Side-chain edits in a minibinder against a CdiI immunity protein

The target was a CdiI immunity protein domain-containing protein from Bacillales.

Target sequence, possibly one domain of the protein: MKKNASLKHKYMEQEVSYENLKYFIESYFNWSMDFADLENLIEEFKSRELPAYVEGLTQEIEVINELKNWDNVQEFVYLYGQRNLNIKKIECIIELLLTKLHGDK

Starting binder sequence: SPYAGLSPEEQIEAMVEYLKRVYGIQFEYHVRKHEKGEMSLEELAEKSKGIMQEIEKKLEKRPPYQKVYDAFKAKYEKVKAEAQ

Predicted complex (target, then binder):
Amino acid sequence: MKKNASLKHKYMEQEVSYENLKYFIESYFNWSMDFADLENLIEEFKSRELPAYVEGLTQEIEVINELKNWDNVQEFVYLYGQRNLNIKKIECIIELLLTKLHGDK
Amino acid sequence: SPYAGLSPEEQIEAMVEYLKRVYGIQFEYHVRKHEKGEMSLEELAEKSKGIMQEIEKKLEKRPPYQKVYDAFKAKYEKVKAEAQ
């Protein structure tokens, strides 16, 4: 009971500032870029950005994977990437980010 | 606030540098696709134009975007001229 409430409170404190995801979407995956290049663009992000930004995005993706609120992520990608992606593609993006950010596996 | 210790002018400059990095990464992506033969010069010009149009629309609302627009205008004009 208290563990779930504490975890929910932690996520609420963090959710306002998915700032690393915003930066990733705006810089590496906005409307002008091909979806087919997403894996390569994630690798570019990992190689050229400061470790703190890479770790920050990793933590945000872990929170998103736990919450699984795909509608909110869809709106986020629309707002900051100007991409109208269906939920299946949103899940694919998060799954790929999770996989690539946890190490090249 | 990430800007808490900064004067208003320093906050504007930090925002400008952030936005120049954001759009710089986008322009670099398109240039690389073209250099690899995956995007024609005409397609590069169209993508560059789209980015400039996005920046231009935001200028009507935010003065820092004028500095961002100016930073990329010369690059865009060169691409446009080469595509013609």

None of these binders was made or assayed, and all structures and binding effects are computed predictions.

The first variant had aspartate in place of Gln26, a residue of the binder's first helix that hydrogen-bonded to target Asn30 and the backbone of target Glu26 and lay against Asn30 and Met33. The calculation strongly disfavored the edit. No reliable bound structure emerged, perhaps because aspartate is shorter, lacks the amide's hydrogen-bond donor and brings negative charge to an acidic surface. The starting sequence remained the working design.

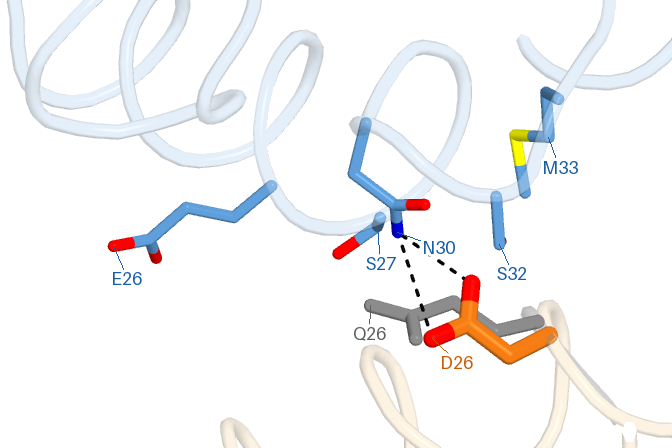
Aspartate (orange) in place of binder Gln26 (gray), with target Glu26, Asn30 and Met33 (blue). Here and below, any dashes link polar atoms that lie close in one sampled model; some don't hold up in repeat predictions, and the text doesn't count them.

In the binder's second helix, aspartate was put in place of Glu54, which hydrogen-bonded to target Trp31. Predicted binding was essentially unchanged, and the edit was not kept. Asp54 bonded to target Gln82 instead, so one polar contact may have compensated for the other.

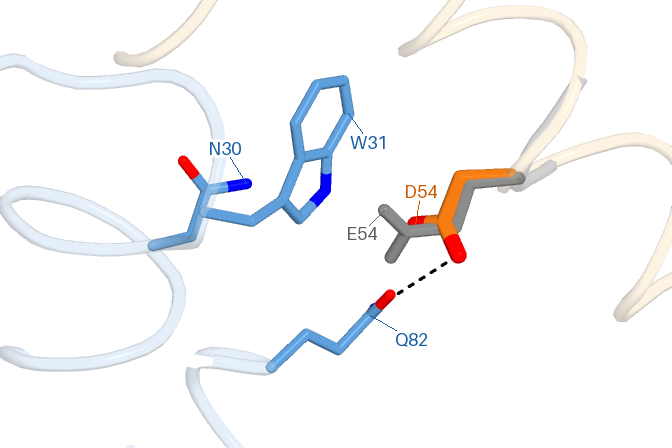
Aspartate in place of binder Glu54, with target Asn30, Trp31 and Gln82.

Glutamate in place of binder Gln26 altered the amide that met target Asn30, Met33 and the Glu26 backbone. This variant was predicted to bind far worse and was discarded. It could not be placed on the target with confidence. Glutamate has nearly the shape of glutamine, which suggested that the lost donor or the added charge was damaging even at the same length.

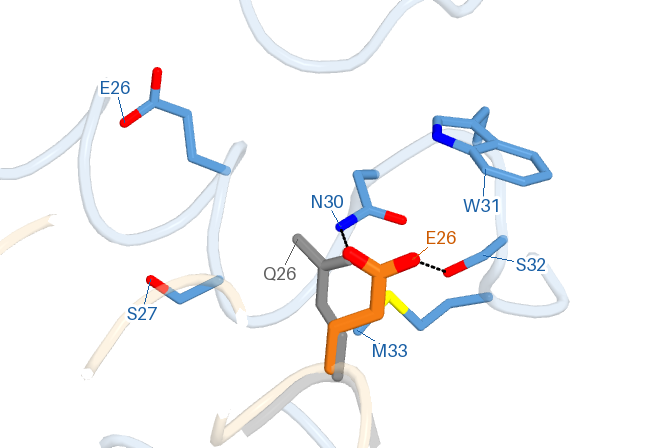
Glutamate in place of binder Gln26, with target Glu26, Asn30 and Met33.

Another variant carried arginine in place of Met39, a binder loop residue with no persistent target contact. The edit was expected to enhance affinity and entered the working design. Arg39 formed a salt bridge with target Asp34. The long, positive side chain probably helped by letting a previously idle position reach an acidic partner.

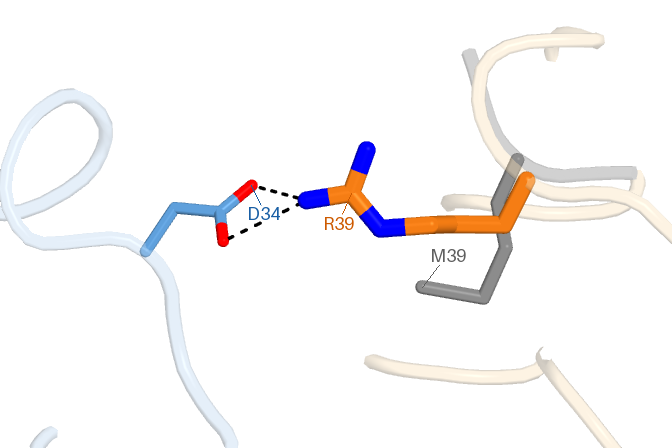
Arginine in place of binder Met39, with target Asp34.

Asparagine was tried in place of His30, which sat in the binder's first helix, resting on target Ser32 and hydrogen-bonding to it. The calculation showed no real preference, and histidine stayed. Asn30 kept the bond but not the packing. Binder Arg39 gained a bond to the target's Ser32 backbone and binder Lys47 settled against target Trp31 and Ser32, while binder Gln26 lost touch with target Met33. These shifts may have cancelled out.

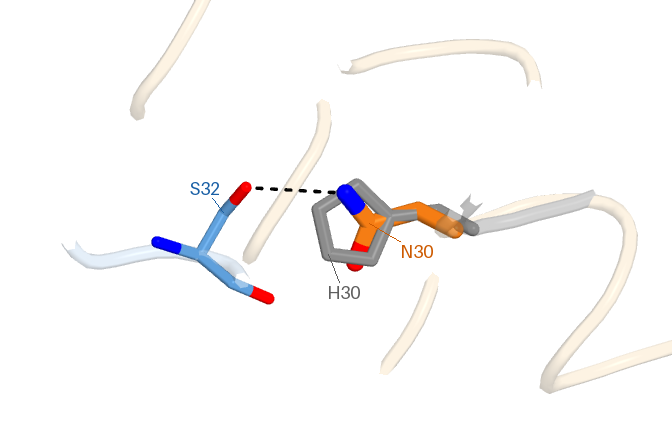
Asparagine in place of binder His30, with target Ser32.

Leucine was put in place of binder Glu54, which in the working design hydrogen-bonded to target Trp31 and Gln82. The variant underperformed by a wide margin in silico and was dropped. Leu54 only grazed Trp31. Since aspartate had been tolerated, the position seemed to need a hydrogen-bonding group. A neighboring tryptophan need not call for a hydrophobic partner, because its ring NH is also a donor.

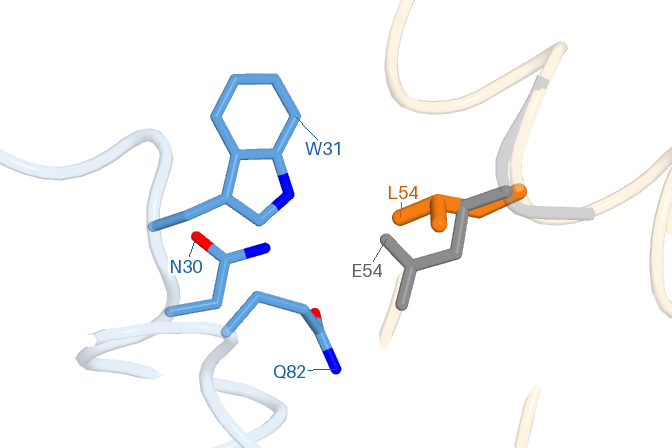
Leucine in place of binder Glu54, with target Asn30, Trp31 and Gln82.

Valine in place of Tyr18 changed a residue of the binder's first helix that lay against target Tyr23 and hydrogen-bonded to target Glu26. This edit was expected to reduce affinity and was not adopted. Val18 made no lasting contact, and binder Arg21 also stopped packing against Tyr23. Valine was presumably too short to span the gap, and it had no hydroxyl to offer Glu26.

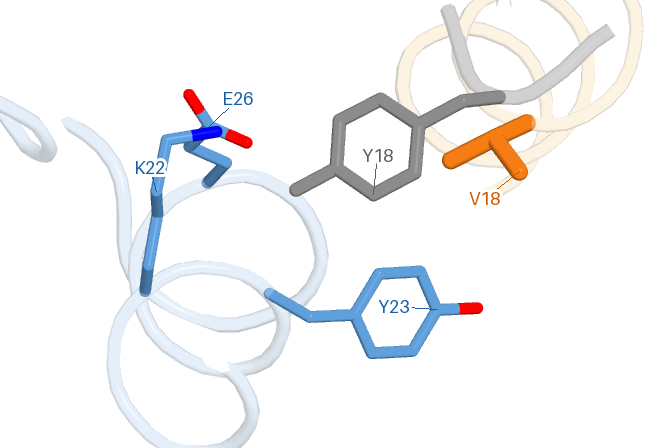
Valine in place of binder Tyr18, with target Lys22, Tyr23 and Glu26.

One helical turn along, phenylalanine was tried in place of binder Val22, which nestled against target Tyr23 and Glu26. Predicted binding was much worse, so valine was retained. With no dependable model of the complex, the cause was uncertain, but a bulky ring may not have fitted where the helix ran close to the target.

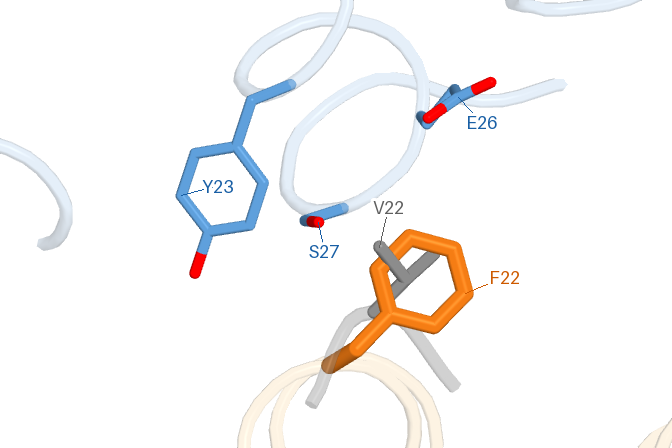
Phenylalanine in place of binder Val22, with target Tyr23, Glu26 and Ser27.

The next edit was histidine in place of Tyr29, in the binder's first helix. The tyrosine lay over target Met33, Asp37 and Leu41 and hydrogen-bonded to Asp37 and the backbone of target Asp34. This variant outperformed the working design in silico and succeeded it. His29 preserved the packing without those hydrogen bonds. Elsewhere, binder Lys47 met target Ser32 and bonded to its backbone, binder Ile51 packed against target Trp31, and binder Glu28 was no longer near the like charge of target Glu44. The smaller ring may have let the binder seat more comfortably as a whole.

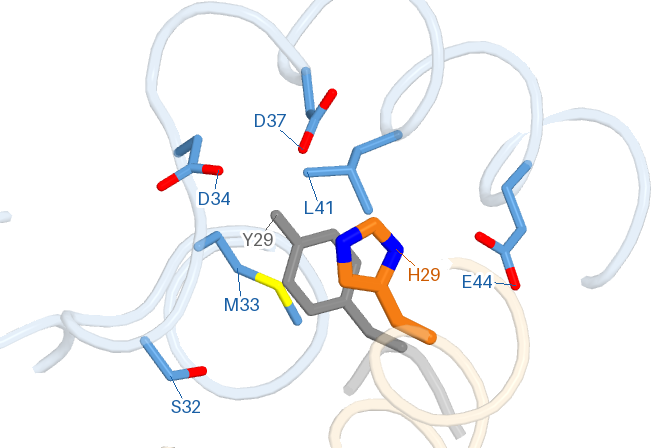
Histidine in place of binder Tyr29, with target Met33, Asp34, Asp37 and Leu41.

Tyrosine was introduced in place of binder Gln26, which still engaged target Asn30, Met33 and the Glu26 backbone. The edit was heavily disfavored by the calculation and set aside. No trustworthy bound arrangement was found. Tyrosine is neutral, so charge alone could not account for every result here. The site more likely required both the size and the bonding pattern of glutamine.

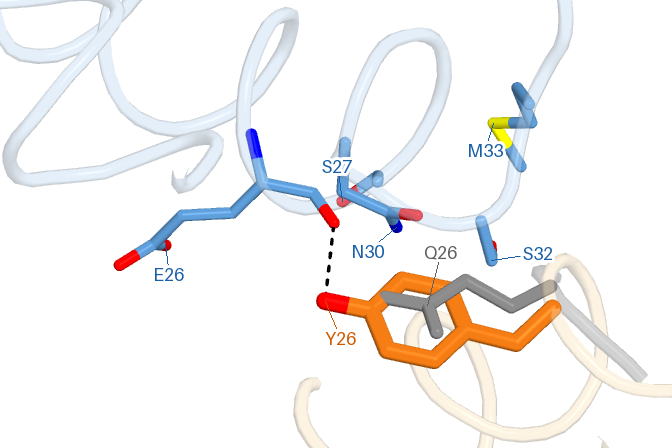
Tyrosine in place of binder Gln26, with target Glu26, Asn30 and Met33.

Tryptophan in place of binder His30 changed the ring that touched and hydrogen-bonded to target Ser32. A large reduction in affinity was predicted, and the working design stood. Trp30 still lay against Ser32 and bonded to its backbone, but packing was lost between binder Ile25 and target Arg48 and between binder Lys47 and Ser32. Given that the smaller asparagine was tolerated, the large indole may have displaced neighboring parts of the interface.

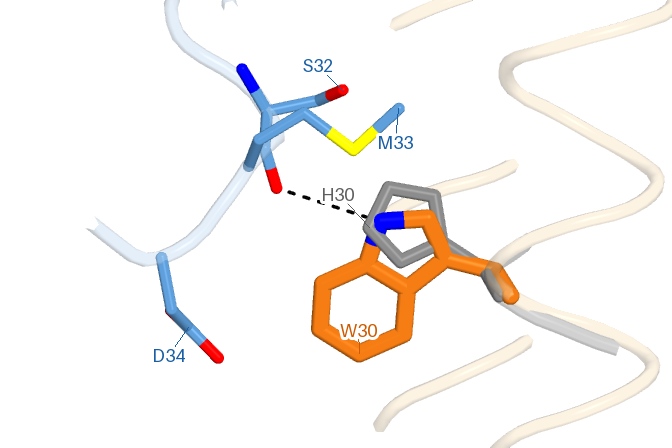
Tryptophan in place of binder His30, with target Ser32, Met33 and Asp34.

Valine was put in place of Leu59, a residue of the binder's second helix with no regular target contact. The two designs performed about equally in silico, and leucine was kept. Val59 likewise stayed clear of the target, which probably explained the indifference.

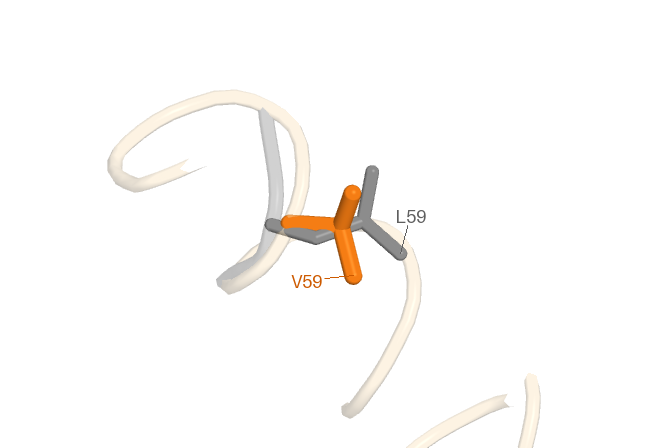
Valine in place of binder Leu59, with no target residue near enough to be shown.

Lysine was tried in place of Arg32 in the binder's first helix. The arginine had paired with target Glu44 in the starting design but had no stable partner in the working design. Expected affinity hardly moved, and the edit was not carried forward. Lys32 only brushed Glu44, consistent with an exchange of like charges at a marginal position.

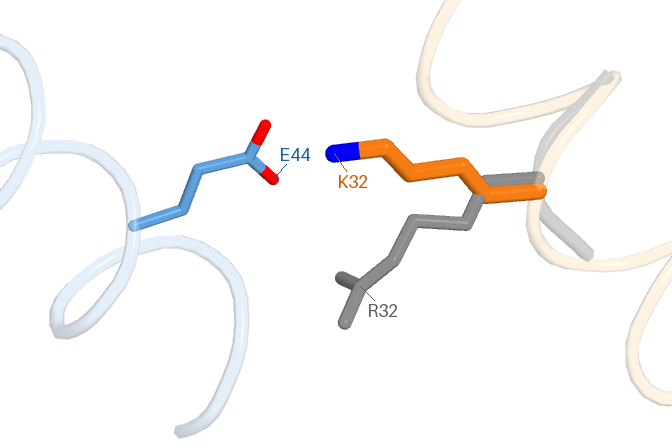
Lysine in place of binder Arg32, with target Glu44.

A further variant had arginine in place of binder Tyr18, which now lay against target Tyr23 and Glu26 and hydrogen-bonded to the latter. It was predicted to bind worse, so tyrosine remained. Arg18 touched Tyr23 and formed a salt bridge with Glu26, but it came close to the positive target Lys22, and binder Ile25 lost contact with target Arg48. Repulsion may have offset the new ion pair. Together with the valine result, this pointed to a preference for a long, neutral side chain able to pack and hydrogen-bond.

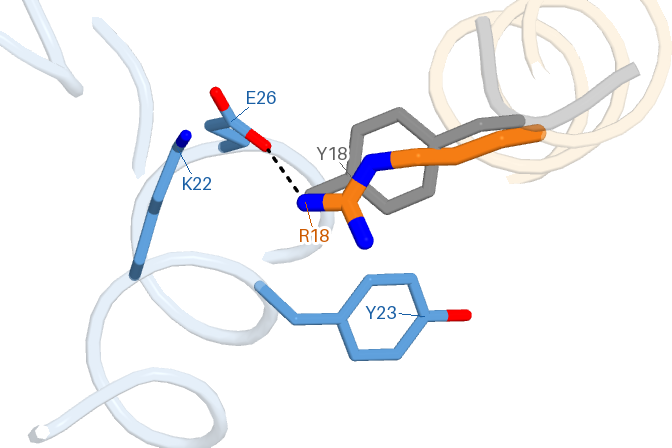
Arginine in place of binder Tyr18, with target Lys22, Tyr23 and Glu26.

Serine was put in place of Arg21 in the binder's first helix. The arginine packed against and hydrogen-bonded to target Tyr23 and formed a salt bridge with target Glu49, while lying near the like charge of target Arg48. The calculation sharply disfavored this edit, and it was rejected. Ser21 retained only the hydrogen bond, and binder Ile25 parted from Arg48. The lost packing and ion pair apparently outweighed any relief from repulsion.

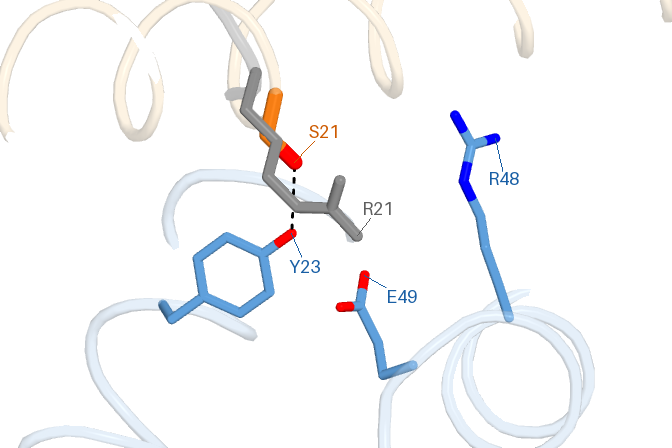
Serine in place of binder Arg21, with target Tyr23, Arg48 and Glu49.

Phenylalanine was also tried in place of binder Arg21, the partner of target Tyr23 and Glu49. The variant underperformed in silico, though less severely than the serine variant, and was not kept. Phe21 lay against Tyr23 with neither the hydrogen bond nor the salt bridge, and binder Ile25 again lost target Arg48. Packing therefore seemed to supply part of arginine's contribution, with its polar contacts also needed.

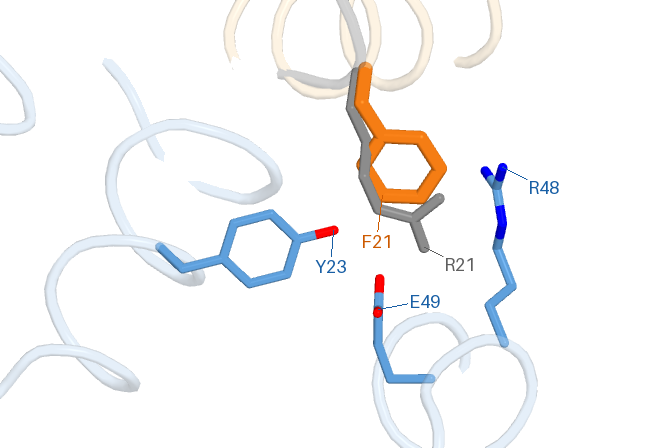
Phenylalanine in place of binder Arg21, with target Tyr23, Arg48 and Glu49.

The best design overall carried arginine in place of Met39 and histidine in place of Tyr29. It was predicted to bind far better than the starting design, with a confidently modelled interface.

Final binder sequence: SPYAGLSPEEQIEAMVEYLKRVYGIQFEHHVRKHEKGERSLEELAEKSKGIMQEIEKKLEKRPPYQKVYDAFKAKYEKVKAEAQ

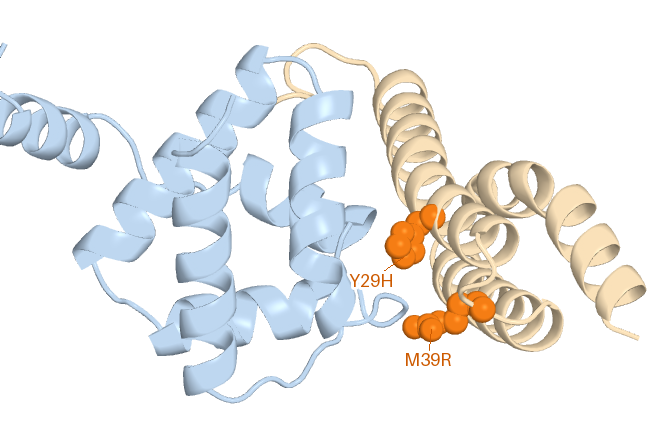
The whole final complex, with the target in pale blue, the binder in pale orange and the changed binder side chains, His29 and Arg39, as orange spheres.

Against this target, the predictions favored an interface carried mainly by the binder's first helix. Around target Tyr23 and Glu26, they preferred tyrosine at binder position 18, a compact valine at 22 and an arginine at 21 that also reached target Glu49. Binder position 26 called for glutamine, whose neutral amide met target Asn30 and the Glu26 backbone. Histidine suited binder position 29, over target Met33, Asp37 and Leu41, and a modestly sized polar residue suited position 30, beside target Ser32. Beyond that helix, the calculations favored arginine at binder position 39 opposite target Asp34, and a carboxylate at 54 near target Trp31 and Gln82. In the binder, they argued against acids or tyrosine at 26, added bulk at 22 or 30, a short or positive residue at 18, loss of arginine at 21, and a purely hydrophobic side chain at 54.